The target was a YgiT-type zinc finger domain-containing protein from Eubacteriales.

Target sequence: MLCMECGAKAEKGFTTDVTDLGSCLVIVRNVPCYKCTECNEVIYTGDVVKHLENIVEQAKKVMQEISIIDYSKVA

Starting nanobody, numbered sequentially along the chain: QLQLVESGGGLVQAGGSLRLSCTASGSANSMGWFRQGPGKEREFVAVIRWNSGSTYYVDSVKGRFTISRDNAKNTLYLQMNSLKSEDTAVYYCAAFIPGGSITLAYWGKGTRVTVSS

Here is the predicted structure of the unmutated complex.
Amino acid sequence: MLCMECGAKAEKGFTTDVTDLGSCLVIVRNVPCYKCTECNEVIYTGDVVKHLENIVEQAKKVMQEISIIDYSKVA
Amino acid sequence: QLQLVESGGGLVQAGGSLRLSCTASGSANSMGWFRQGPGKEREFVAVIRWNSGSTYYVDSVKGRFTISRDNAKNTLYLQMNSLKSEDTAVYYCAAFIPGGSITLAYWGKGTRVTVSS
Repeated sequence: MLCMECGAKAEKGFTTDVTDLGSCLVIVRNVPCYKCTECNEVIYTGDVVKHLENIVEQAKKVMQEISIIDYSKVA
Repeated sequence: QLQLVESGGGLVQAGGSLRLSCTASGSANSMGWFRQGPGKEREFVAVIRWNSGSTYYVDSVKGRFTISRDNAKNTLYLQMNSLKSEDTAVYYCAAFIPGGSITLAYWGKGTRVTVSS
């Protein structure tokens, strides 16, 4: 994949995504991504963004101050 | 802009202890510790909700590491006991603030911890 910011190659990897919703902090581990080899920007595919958004929405319903979720363990 | 300054890293024998500190220039909703070991991606270690004091730890450090804070000093701590060689990493202080559609994330420069066998 090519980085949209600088045009360099972005390589497959994993990252931790942190979302603070005010009442709840949601940490999603092992999120698939591409990391730019030049500028280190993290790039998600559209499918990953959709799945990540769903994970965060479900975490809101649990009503806990902190949720730690493994990306690969959510259907 | 929130500035974070870590200290307390160093060289320690396996089984030993270290205490990391991170002083923040202002308030955040949550603060935590992440680490990046040699040839690894940065990983979550521990987090604390600043006002409530609620905490969470990655499984590999439960029972060995303790995150805490001092509200009066805007200082975050990580007490690391029973250190193992796999704990060798650069440890980063992080702070998180809700920012509407995005989360505002602030990072320190890191403090190096080396655990020798």

All structures and effects described here were computed, and none was confirmed by experiment.

The first variant carried R49K. The binder's Arg49 formed a salt bridge with the target's Asp20, hydrogen-bonded to the backbone of Gly22 and lay against Leu25 and Ile66. The substitution was predicted to be neutral, so the starting design remained the running best. Lys49 kept the Gly22 bond and the Ile66 contact but lost Leu25 and the salt bridge, while the binder's Asn29 picked up hydrogen bonds to Asp20 and Gly22. Another long, positive side chain apparently sufficed, perhaps with help from Asn29.

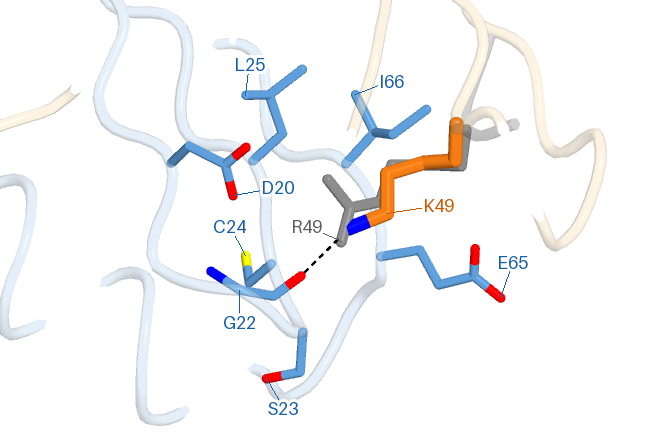
R49K, with the old side chain in gray, the new one in orange and target residues, including Asp20, Gly22 and Ile66, in blue. Throughout, dashed lines are the polar contacts of just the one model drawn; only those that persist from model to model count as bonds in the text.

Next came F96M, at a binder phenylalanine that rested on Val18 in a target strand. The modelled interaction got weaker, and the variant could not be placed reliably on the target. A flexible methionine may have covered that valine less well than a rigid ring.

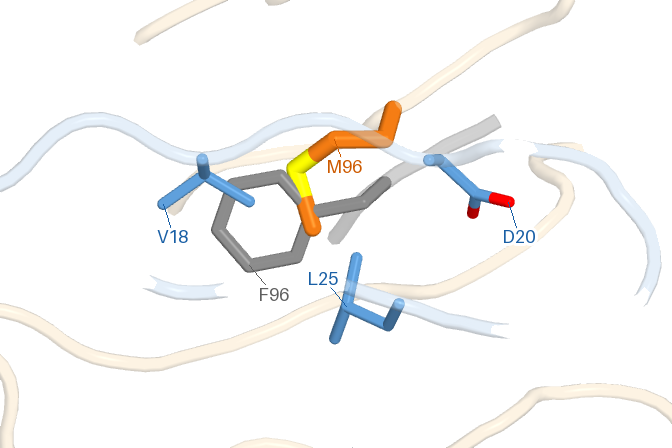
F96M beside the target's Val18, Asp20 and Leu25.

S30A removed the hydroxyl from a binder serine that touched the target's Leu25. This was expected to reduce affinity. No dependable binding pose emerged, and the original contact did not explain the loss, since alanine would ordinarily suit a leucine neighbor.

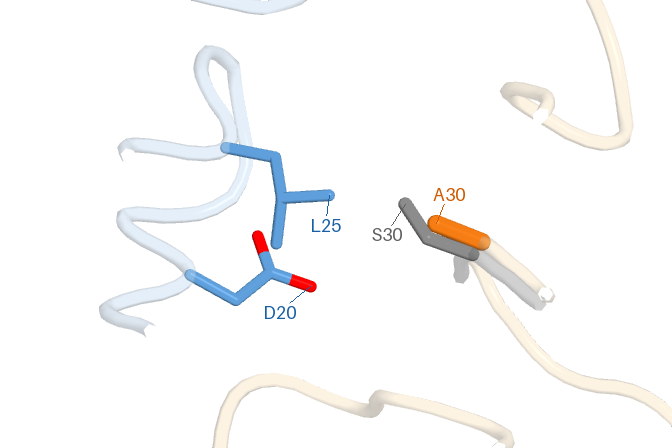
S30A with the target's Asp20 and Leu25.

R49N put a short, neutral amide in place of the arginine that reached the target's Asp20, Gly22, Leu25 and Ile66. The result was a poorer predicted binder. Asn49 only grazed the target's Glu65 and Ile66. The binder's Asn29 again bonded to Asp20, but that evidently could not replace the reach and charge shared by arginine and lysine.

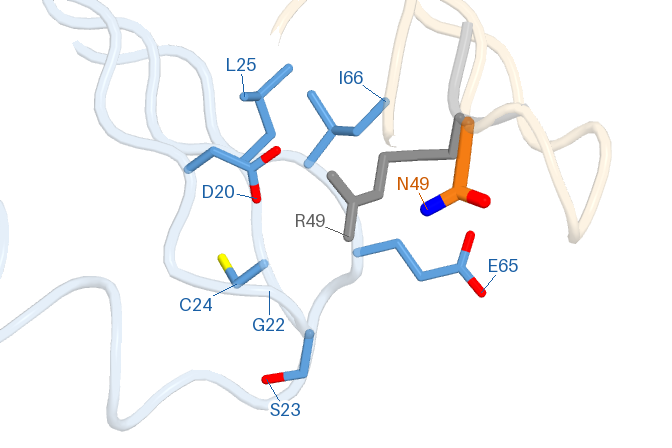
R49N amid the target's Asp20, Gly22, Glu65 and Ile66.

With S54R, the change fell on a binder serine that touched and hydrogen-bonded to Glu65 in a target loop. Predicted affinity stayed about level, and the substitution was not kept. Arg54 lay against the target's Glu65 and Ile66 without a hydrogen bond or salt bridge, so added packing may have offset the lost bond.

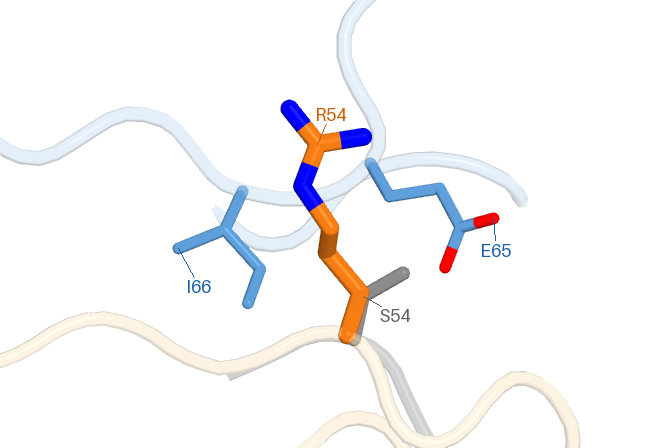
S54R next to the target's Glu65 and Ile66.

V47M and S52K were tried together. The binder's Val47 sat on a hydrophobic patch formed by the target's Leu25, Ile27 and Ile66, and its Ser52 hydrogen-bonded to the target's Glu65. The predicted effect was negative, with no trustworthy pose to inspect. Methionine might have crowded the patch, or lysine might have lost the serine's bond, but the two effects could not be separated.

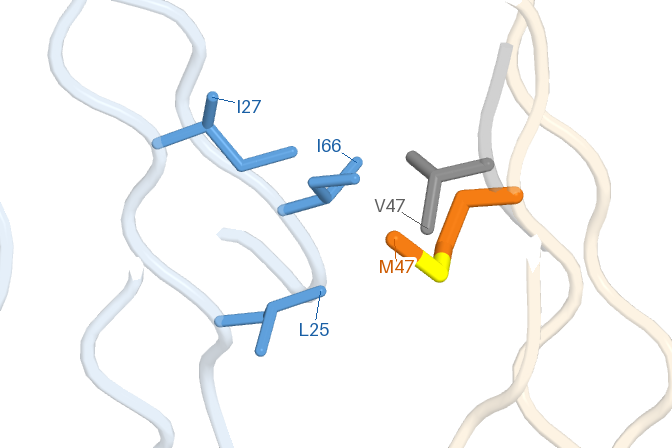
V47M against the target's Leu25, Ile27 and Ile66.

N29G removed a binder side chain that only brushed the target's Asp20 and Gly22. The modelled interaction was essentially unchanged, and Asn29 stayed. Gly29 made little contact, but the binder's Ser30 now bonded to Asp20 through both backbone and side chain. That gain may have balanced the packing lost elsewhere, on the target's Ile27 and Ile68.

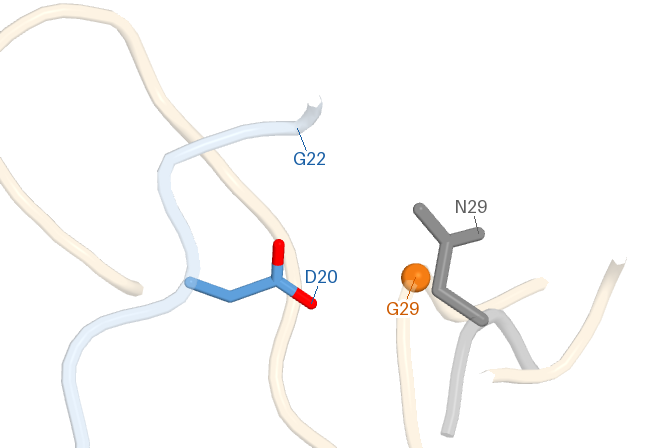
N29G near the target's Asp20 and Gly22.

V47F placed an aromatic ring where the binder's valine met the target's Leu25, Ile27 and Ile66. It was predicted to be deleterious, and the variant's position on the target was uncertain. Phenylalanine had the hydrophobic character for this patch, so size or shape was the likelier problem: a compact valine may already have filled the space.

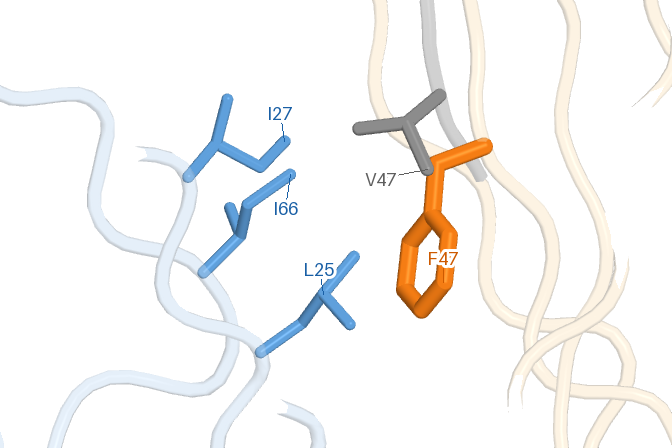
V47F facing the target's Leu25, Ile27 and Ile66.

Another variant combined N51K and I97L. The binder's Asn51 had no consistent contact with the target, and its Ile97 only skimmed the target's Asp20. The pair was expected to enhance affinity, and this variant became the running best. Lys51 and Leu97 were no more engaged than their predecessors. Elsewhere, the binder's Asn29 gained a hydrogen bond to Asp20, while its Val47 and Ser54 lost their packing against the target's Leu25 and Glu65, respectively. These shifts did not clearly explain the gain, and neither substitution could be credited alone.

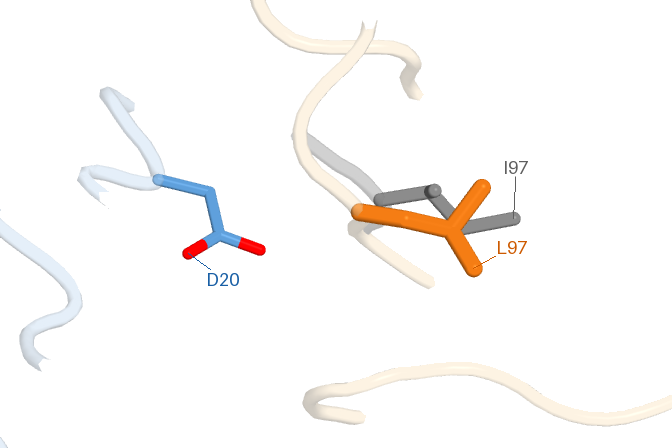
I97L alongside the target's Asp20.

On that new background came R49H with T103N. The binder's Arg49 here paired with the target's Asp20, bonded to the backbone of Gly22 and Ser23, and touched Leu25 and Ile66. The binder's Thr103 lay against Asp20 and hydrogen-bonded to its backbone. The modelled interaction got much weaker, and no reliable pose was found. Histidine is shorter than arginine and mostly uncharged, while asparagine places its polar atoms differently from threonine, so both holds on Asp20 may have failed together.

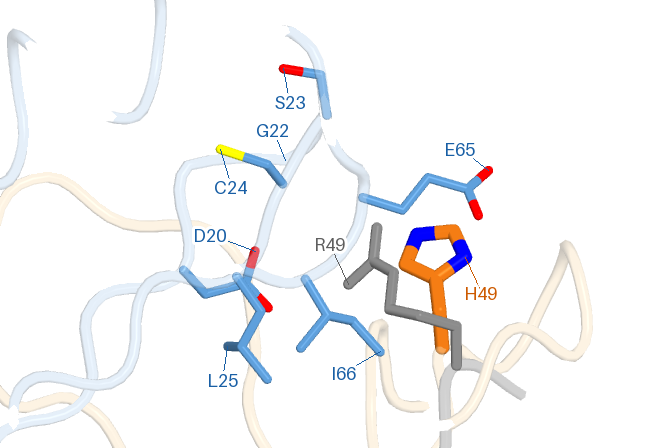
R49H with the target's Asp20, Gly22, Ser23, Leu25 and Ile66.

F96Y and P98Y introduced tyrosines where the binder's Phe96 covered the target's Val18 and its Pro98 met the target's Asp20. This variant was a poorer predicted binder than the running best. Tyr96 still covered Val18, and Tyr98 spread across the target's Asp20, Leu21 and Gly22, but the binder's Phe34 left the target's Thr16 and its Phe44 shifted from Ile68 to Thr16. The extra bulk may have disturbed the fit farther away, though neither tyrosine could be singled out.

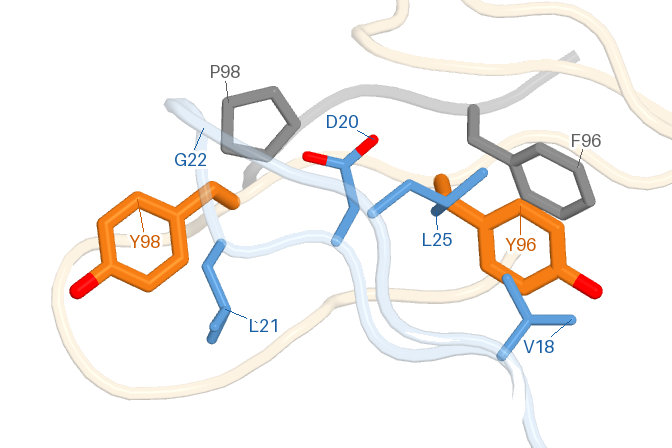
F96Y and P98Y by the target's Val18, Asp20, Leu21 and Gly22.

Y56Q replaced a binder tyrosine lying across Ile66 and Ile68 on a target strand. The predicted effect was positive, and Y56Q joined N51K and I97L in the running best. Gln56 touched both isoleucines, while the binder's Val47 and Ser54 regained their packing on the target's Leu25 and Glu65. Glutamine's methylene groups can cover hydrophobic surface, and its slimmer shape perhaps let the neighbors settle closer.

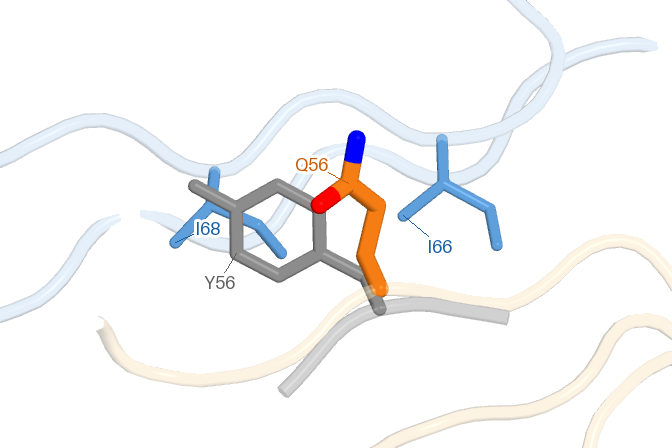
Y56Q over the target's Ile66 and Ile68.

R49I was then paired with T103H. In the running best, Arg49 engaged the target's Asp20, Gly22 and Ile66, and Thr103 held the backbone of Asp20. Together the substitutions were expected to reduce affinity sharply. Ile49 made only nonpolar contact, with the target's Leu25 and Ile66, and His103 found no stable partner. Hydrophobic packing seemed a poor exchange for the polar bonds lost at the two positions.

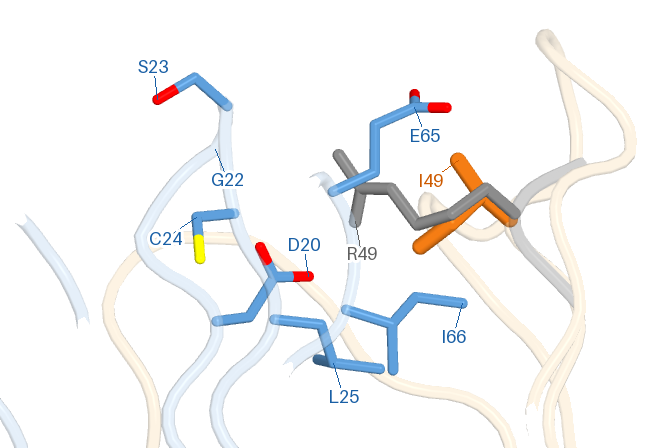
R49I among the target's Asp20, Gly22, Leu25 and Ile66.

R49E reversed the charge of the binder arginine that bridged to the target's Asp20, bonded to Gly22 and touched Ile66. It was predicted to be strongly deleterious. Glu49 retained only the Ile66 contact. Besides losing the polar bonds, it brought a negative charge toward the target's Asp20 and Glu65, where repulsion plausibly added to the cost.

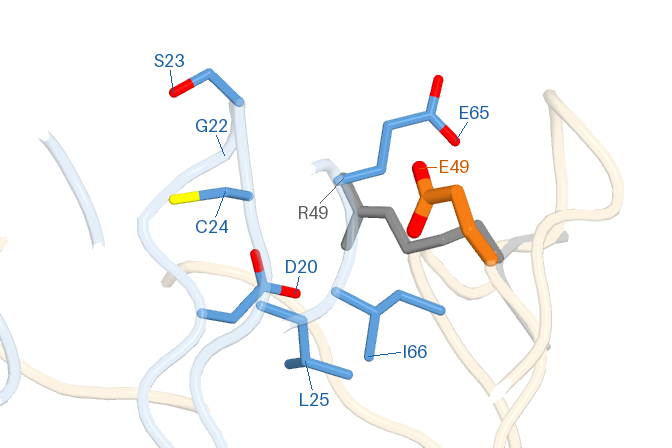
R49E near the target's Asp20, Gly22, Glu65 and Ile66.

S52T added a methyl group to the binder serine that hydrogen-bonded to the target's Glu65. The predicted effect was negligible, and the running best kept its serine. Thr52 preserved the bond and also leaned against Glu65, which suggested that there was room for the methyl but little to gain from it.

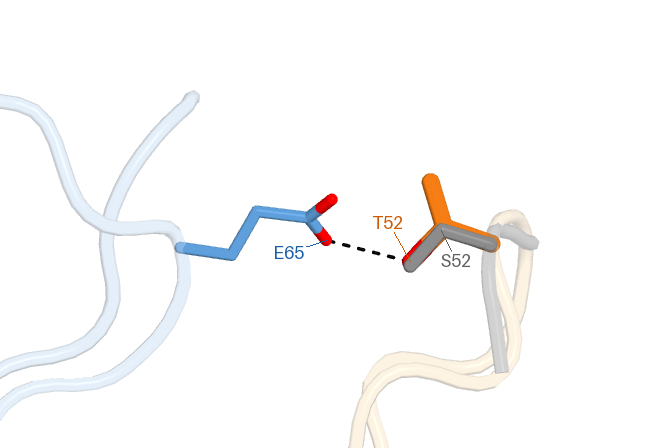
S52T beside the target's Glu65.

Q56F and T103N changed the binder glutamine on the target's Ile66 and Ile68 and the threonine bonded to the target's Asp20. This was a far poorer predicted binder, and its pose could not be established. T103N had now appeared in two large losses, which cast suspicion on it, but it was never tried alone, and restoring a ring at position 56 could also have hurt.

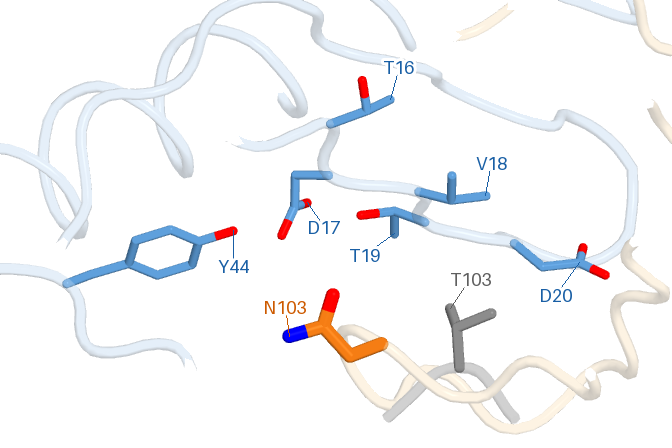
T103N, with the variant laid onto the earlier design's pose, near the target's Thr16 to Asp20 and Tyr44.

T103I altered only the binder threonine that touched the target's Asp20 and bonded to its backbone. The modelled interaction became far weaker. Ile103 had no lasting contact with the target. Isoleucine branches like threonine but is larger and lacks the hydroxyl, so the likely cause was the lost hydrogen bond to the target strand, possibly compounded by bulk.

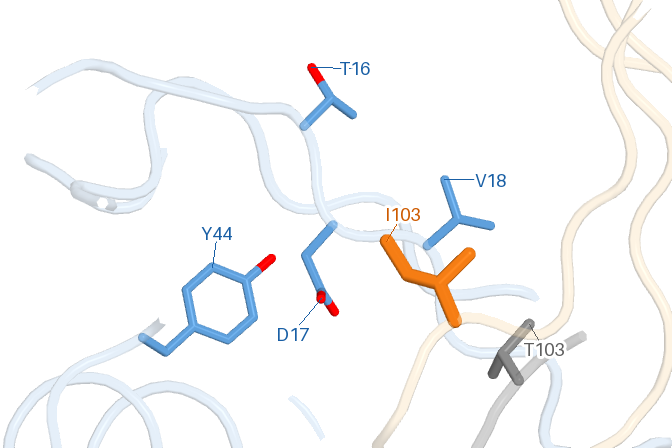
T103I, with the old binder laid onto the new pose, near the target's Thr16, Asp17, Val18 and Tyr44.

The best design overall therefore carried N51K, Y56Q and I97L. It was a far better predicted binder than the starting nanobody, although confidence in its modelled interface was only moderate.

Final sequence: QLQLVESGGGLVQAGGSLRLSCTASGSANSMGWFRQGPGKEREFVAVIRWKSGSTQYVDSVKGRFTISRDNAKNTLYLQMNSLKSEDTAVYYCAAFLPGGSITLAYWGKGTRVTVSS

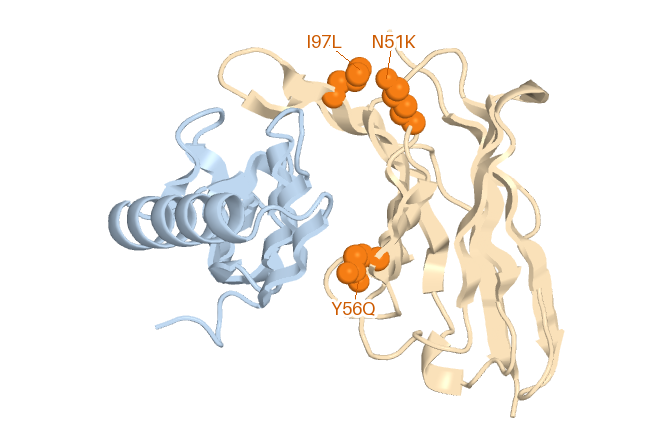
The whole final complex, with the target in pale blue, the binder in pale orange and the side chains changed by N51K, Y56Q and I97L as orange spheres.

Taken together, the predictions favored a binder with a polar grip on the target's Asp20 and the loop after it. Binder position 49 called for a long, positive side chain, arginine or lysine, able to reach the backbone of the target's Gly22. Position 103 did best as threonine, bonded to the backbone of Asp20, and every variant that replaced it suffered a large predicted loss.

Around that grip, the predictions favored packing without excess bulk: the binder's Val47 on the target's Leu25, Ile27 and Ile66, its Phe96 on Val18, and glutamine rather than tyrosine at its position 56, over Ile66 and Ile68. Serine or threonine at binder position 52 suited the target's Glu65, serine was preferred to alanine at 30, and positions 29 and 54 tolerated the changes tried. The binder's Lys51 and Leu97 were favored as a pair, for unclear reasons. Its Phe34, Phe44 and Glu41, the last in a salt bridge with the target's Lys35, also lined the interface but were never varied. The changes to avoid, by these predictions, were a short or acidic residue at 49, loss of the threonine at 103, and larger side chains at 47 or at 96 and 98 together.